Client: How does a binder hold a site where aromatic and aliphatic side chains sit among so many charges? My target is a DUF6183 family protein from Actinomycetes, possibly a single domain of it.

Target: MAAGTPWAPPSRPRAGWTRRRPVRKNGRPWWTSRPSTCIRRSSPPRRRAAGGDSEAWVFRTDEEVEPDRVPALLPTLPMGCVEGLGTTGRFEIARRPADEIWSLLFATASVGSRGAHGAFGRLWAWKSLAALSDTPADASAEEVEHHVRRTTWFHFESDAEWFCNDAFTDYGIAALSPDRRRIAVLAATDTV

Starting minibinder: MKLSEKFMSTIYSDIKKDLPEEVLVMYKDLVENNIKKTKKGSKKYKFLIKMLKIINSKLKEIRQ

Predicted structure:
């Protein structure tokens, strides 16, 4: 059994979505989605002052998604972190090398009481990279790096109300698999 | 240097410091998983065994 991603209904389902026996290409989305408890549990812990702290998703597609199309696709997916943007909401996204994604995760995980010890930040950042790149939970460091290096990474930010917009530790990360048929997303925010 | 090597080298530095028991247990699990997937007798294997010994020593100190 692959460790990591439990299959569960989305915590914020799109209206009308169903997975039972869909016929592809006939008015249905060309992707399926699942909230990812594995990615969420692997993500850096967040300070909770007033509410939610993260969401994670895995989207699987019938057709390959070219990396240069991910920026246009991502804000159309059924996620709170891009909900309600319309045509005028800010959505900023950039492809980033894995080392920058590591640094982002490490920096944001190192804030707070547990983050006062950098070891927590390093551990959680590594766990997040592994989960987002679909790496088995028992993988060696070399196996994790292999998966991470084959993954296409994006960092995004948005004006979605889901983000509290009060902390420098808000982020969105998207990971496109090497076969270009899986997009994993992790978004995090500190609440007020 | 590979990201994995940087990560493992950084863990090695971390375990020489005072760490909470929770972190040491998580690092122990990670190191043991890496040992299982590393060729016995290799330079990397010997390094991982060294790390595990340090972690176990630290855990023993905490649990006394």
């Amino acid at each position: 059994m692959a460790a990591g991603t439990p299959w569960a209904p989305p915590s914020r389902p799109r209206a009308g979505w169903t997975r039972r026996r869909p016929v592809r290409k006939n008015g249905r989305p060309w992707w399926t989605s699942r909230p990812s408890t594995c990615i969420r549990r692997s993500s850096p812990p967040r300070r909770r002052a007033a509410g939610g702290d993260s969401e994670a998703w895995v989207f699987r597609t019938d057709e390959e998604v070219e990396p240069d199309r991910v920026p246009a696709l991502l804000p159309t997916l059924p996620m709170g972190c891009v909900e309600g943007l319309g045509t005028t909401g800010r959505f900023e996204i950039a492809r980033r090398p894995a080392d920058e994604i590591w640094s982002l995760l490490f920096a944001t995980a190192s804030v707070g009481s547990r983050g006062a010890h950098g070891a927590f930040g390093r551990l959680w950042a590594w766990k997040s990279l592994a989960a987002l790149s679909d790496t088995p939970a028992d993988a060696s460091a070399e196996e994790v790096e292999h998966h991470v290096r084959r993954t296409t990474w994006f960092h995004f930010e948005s004006d979605a109300e889901w983000f509290c917009n009060d902390a420098f530790t808000d982020y969105g990360i998207a990971a496109l698999s090497p076969d270009r048929r899986r997009i994993a997303v992790l978004a995090a925010t500190d609440t007020v | 240097m590979k990201l994995s090597e940087k990560f493992m080298s950084t863990i090695y530095s971390d375990i020489k410091k005072d760490l909470p028991e929770e972190v040491l247990v998580m690092y122990k699990d990670l190191v043991e998983n890496n040992i299982k997937k590393t060729k016995k007798g290799s330079k990397k294997y010997k390094f991982l065994i060294k790390m595990l010994k340090i972690i176990n020593s630290k855990l023993k100190e905490i649990r006394q």

Consultant: It has to cover the greasy surface while giving nearby polar groups partners. Every structure and outcome here is computed, with no binding measurements behind it.

Client: Assuming the binder's Val23Leu+Leu30Ile variant were built, would it be expected to beat the starting design?

Consultant: Most likely, yes, and it becomes the current lead. In the second helix, Val23 touches target Phe120, while the longer leucine also reaches Ala119. Ile30 only grazes target Leu123. Broader nonpolar coverage may help, but neither edit is tested alone.

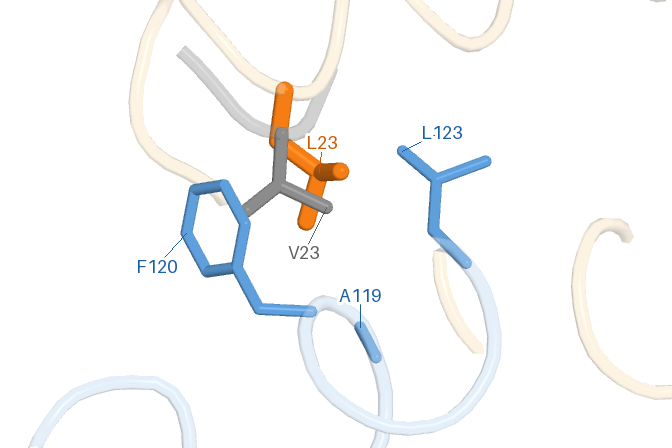
Val23Leu beside target Ala119, Phe120 and Leu123, with the old side chain gray, the new one orange and target residues blue. Throughout, dashed lines are the polar contacts of just the one model drawn; the text follows the consensus of the predictions, so the two can differ.

Client: Briefly: Thr10Ala and binding?

Consultant: No predicted effect, so the current lead stays. Either residue at this first-helix position rests against target Arg122, suggesting that the hydroxyl is dispensable.

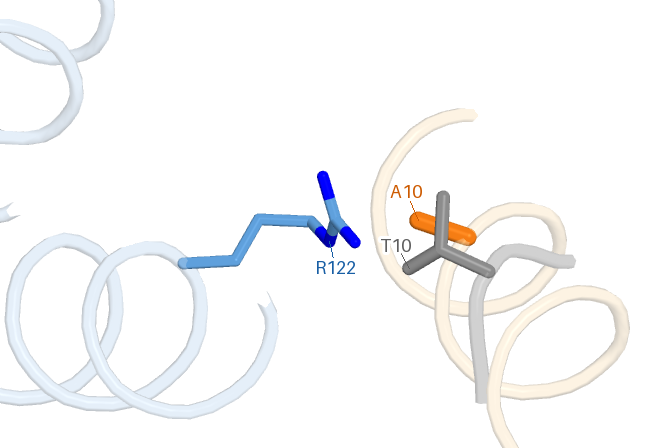
Thr10Ala beside target Arg122.

Client: Is the effect of Phe7Val on affinity positive, negative, or null?

Consultant: Strongly negative, as modelled. From the first helix, Phe7 lies against target Leu123 and Trp126. With valine, no reliable bound arrangement emerges, probably because it is too short to replace the ring.

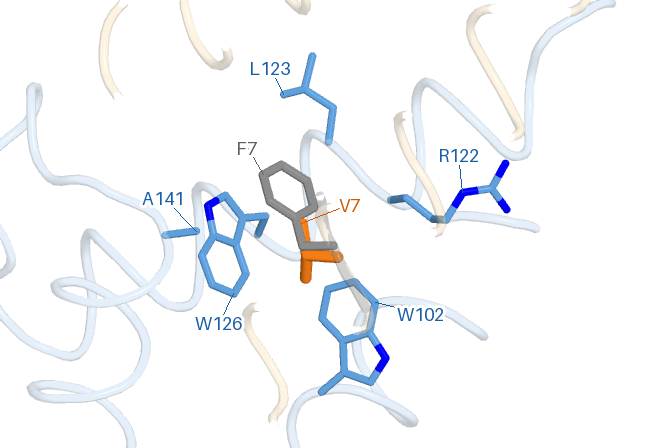
Phe7Val near target Trp102, Leu123 and Trp126.

Client: Is Thr10Glu+Lys37Gln predicted to bind better than the current lead?

Consultant: Probably not; they come out about even, so neither edit is kept. Glu10 adds a salt bridge to target Arg122. In the second helix, Gln37 gives up lysine's bridges to target Asp138 and Glu143 but hydrogen-bonds to the backbone of Asp138 and Ser140. Gains and losses may cancel.

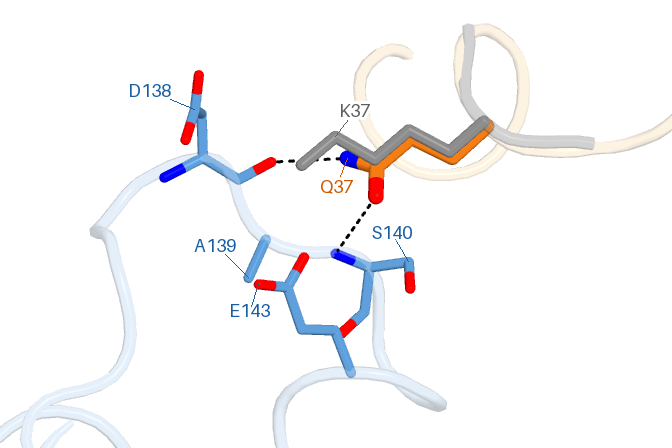
Lys37Gln beside target Asp138, Ser140 and Glu143.

Client: What does Lys37Gly alone do to binding?

Consultant: Impairs it, by prediction. Glycine makes no lasting contact, forfeiting the salt bridges and the hydrogen bond to target Asp138's backbone. It may also loosen the helix.

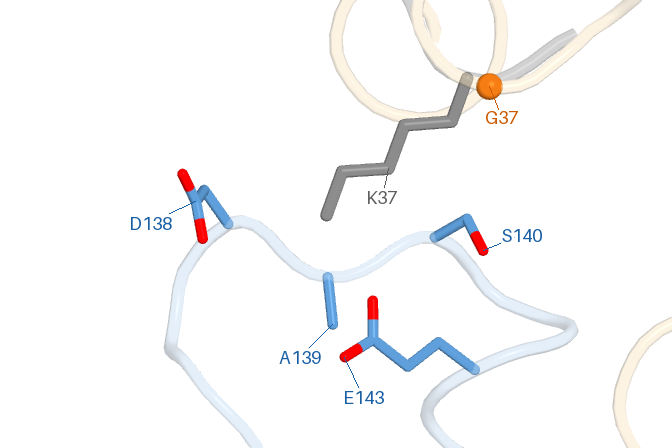
Lys37Gly beside target Asp138, Ser140 and Glu143.

Client: Which way does Phe7Glu+Asp14Tyr move affinity?

Consultant: Sharply down in the prediction, with no dependable placement on the target. The first helix loses both the ring against target Trp126 and Asp14's salt bridge to Arg122. A carboxylate should suit Phe7's greasy surroundings poorly, though either edit could contribute.

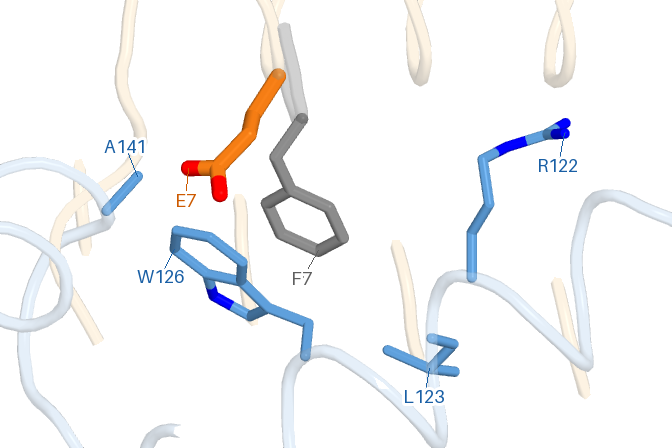
Phe7Glu, laid onto the earlier design's pose, near target Arg122, Leu123 and Trp126.

Client: If Ser4Thr were made, would it outdo the current lead?

Consultant: Probably not; it is predicted to fall far short. Near the start of the first helix, Ser4 nestles against target Ala141, Glu142 and Glu145, hydrogen-bonding to the last. Threonine keeps that bonding and adds a bond to Ala141's backbone, but no longer packs against the glutamates. Binder Leu3 also leaves target Trp126, and binder Met8 leaves Ala141. I infer that the extra methyl disturbs a tight fit.

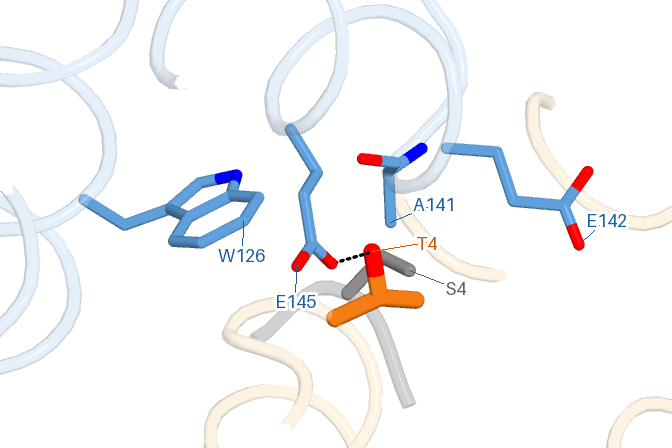
Ser4Thr among target Trp126, Ala141, Glu142 and Glu145.

Client: In short, Leu3Phe+Asn33Arg and binding?

Consultant: No expected change, and neither is kept. In the first helix, Phe3 trades leucine's contact with target Trp126 for Ala98, Asp99, Val148 and Arg149, retaining Trp102 and Glu145. In the second, Arg33 adds hydrogen bonds to the target backbone at Ala137 and Ala139. Extra contacts need not bring an advantage.

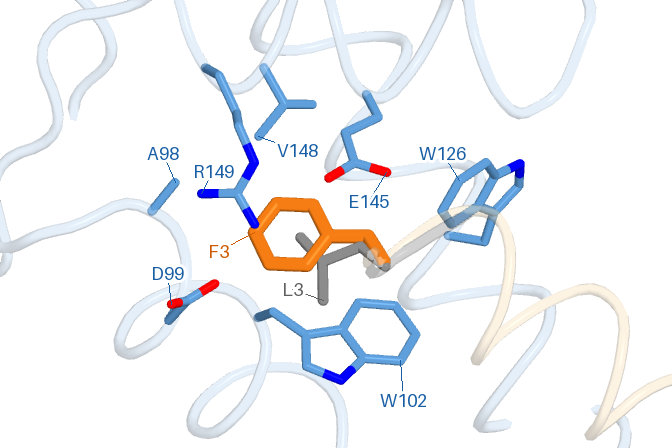
Leu3Phe near target Asp99, Trp102, Trp126, Glu145, Val148 and Arg149.

Client: Is Ser9Met+Asn33Ile positive, negative, or null for affinity?

Consultant: Positive, as computed, and both edits join the current lead. Position 9, in the first helix, has no stable target contact either way, and Ile33 leans on target Asp138 as asparagine does. The contacts don't explain this gain.

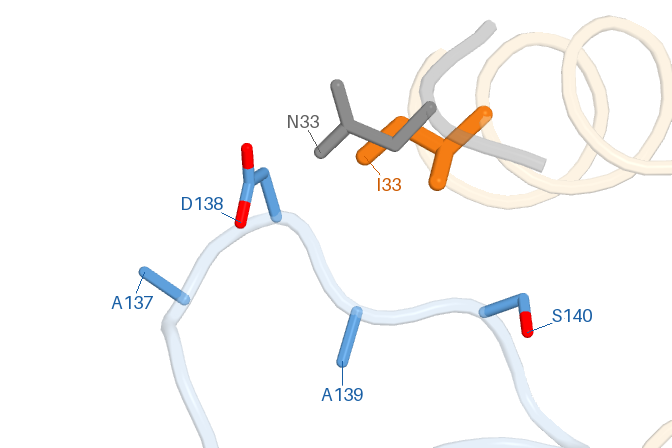
Asn33Ile beside target Ala137, Asp138, Ala139 and Ser140.

Client: Would a Leu3Gly+Phe7Thr variant beat the current lead?

Consultant: Probably not; it trails badly in the prediction, with no convincing bound structure. Gone are Leu3's side chain, against target Trp102 and its charged neighbors, and Phe7's ring, against Leu123 and Trp126. Given the valine result, losing the ring might be enough.

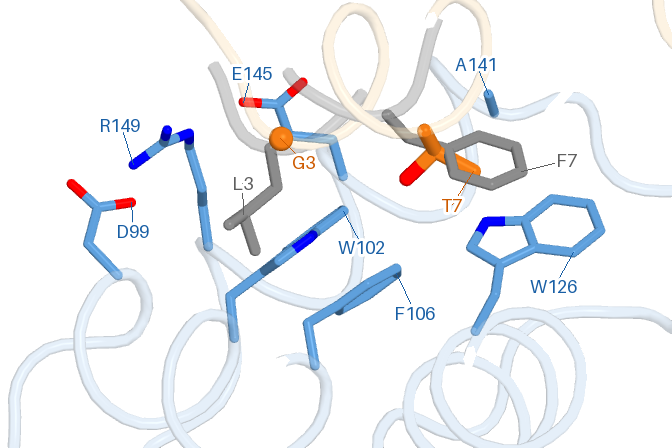
Leu3Gly+Phe7Thr near target Trp102, Phe106, Trp126 and Glu145.

Client: Briefly: Lys37Leu and binding?

Consultant: Impairs it severely, as modelled. Leucine still touches target Ser140 but loses the hydrogen bond to Asp138's backbone and the salt bridge to Glu143. This acidic patch seems to want a hydrogen-bond donor, which lysine and glutamine supply and glycine and leucine side chains cannot.

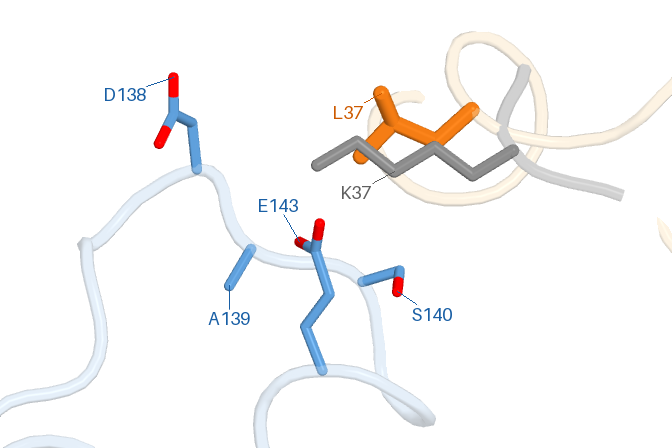
Lys37Leu beside target Asp138, Ser140 and Glu143.

Client: Does Leu3Lys raise affinity, lower it, or neither?

Consultant: Neither, by prediction, so leucine stays. Lysine stops packing on target Glu145 and Arg149 but still lies against Asp99 and Trp102, presumably through its hydrocarbon stem. The backbone hydrogen bond to Glu145 survives.

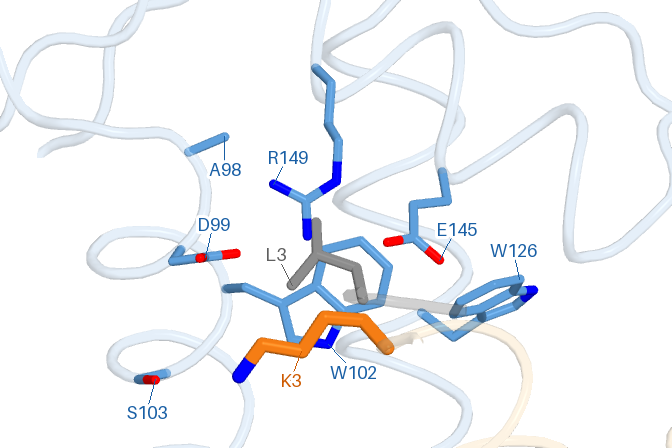
Leu3Lys near target Asp99, Trp102, Glu145 and Arg149.

Client: Assuming Lys2Arg+Asn34Phe were built, would it be expected to bind better?

Consultant: Probably not; its predicted binding is much weaker. In the opening loop, Arg2 turns a glancing contact with target Glu145 into a salt bridge. In the second helix, Phe34 touches target Ser140 and Ala141 but loses asparagine's hydrogen bond to Ala141's backbone. Covering that group without a partner could be costly, though the pair prevents assigning blame.

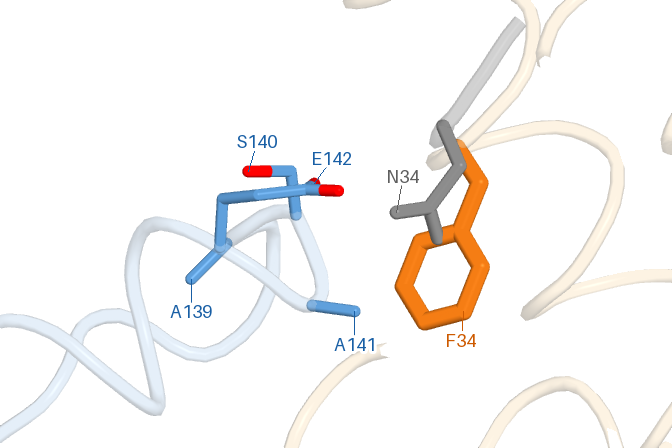
Asn34Phe beside target Ser140, Ala141 and Glu142.

Client: And Met26Gln's effect on binding?

Consultant: A predicted improvement, carried into the current lead. This second-helix position keeps its contact with target Leu123, and the new amide hydrogen-bonds to Lys127. Glutamine appears to suit the border between greasy and charged surface.

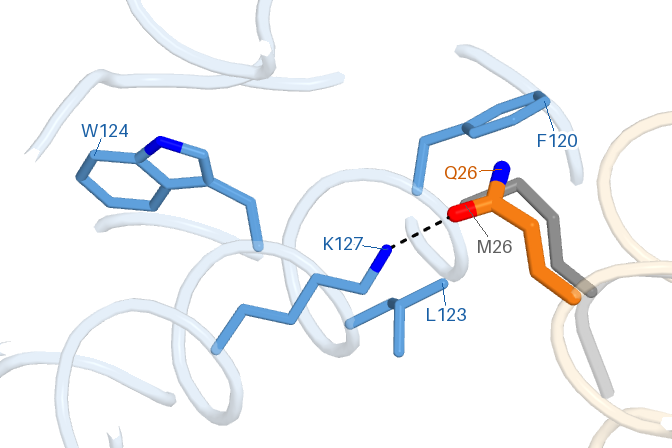
Met26Gln beside target Leu123 and Lys127.

Client: Is Leu19Phe+Leu23Tyr positive, negative, or null for affinity?

Consultant: Markedly negative, as computed. In the connecting loop, Phe19 settles on target Ala119, which leucine only brushes. Tyr23 reaches target His117 but leaves Leu123, while binder Pro20 and Glu22 come off target Phe120. Together, the rings may crowd this corner.

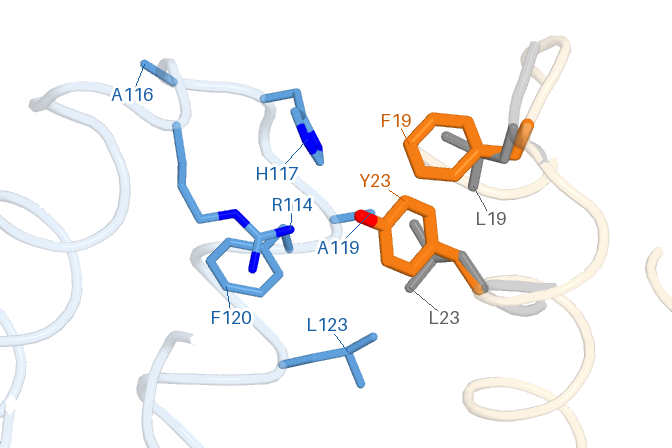
Leu19Phe+Leu23Tyr near target His117, Ala119, Phe120 and Leu123.

Client: Which design comes out best overall?

Consultant: The one with Ser9Met+Val23Leu+Met26Gln+Leu30Ile+Asn33Ile. It has a confidently modelled interface and is predicted to bind far better than the start.

Final binder: MKLSEKFMMTIYSDIKKDLPEELLVQYKDIVEINIKKTKKGSKKYKFLIKMLKIINSKLKEIRQ

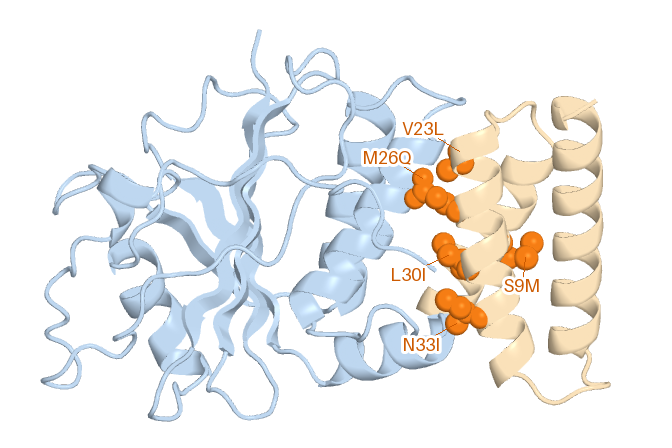
The final complex, with the target pale blue, the binder pale orange and side chains that differ from the start as orange spheres.

Client: So what does this target want?

Consultant: The predictions favor a large nonpolar ring at binder position 7 against target Trp126, a small serine at 4 beside Glu145, and a donor, such as lysine, at 37 toward Asp138 and Glu143. They also favor glutamine at 26, between target Leu123 and Lys127. With less certainty, they support leucine at 23 over target Phe120, asparagine at 34 for Ala141's backbone, and aspartate at 14 for Arg122. Binder positions 3 and 10 look tolerant. The predictions disfavor shrinking or charging position 7, branching 4, removing the donor at 37, and placing rings at both 19 and 23.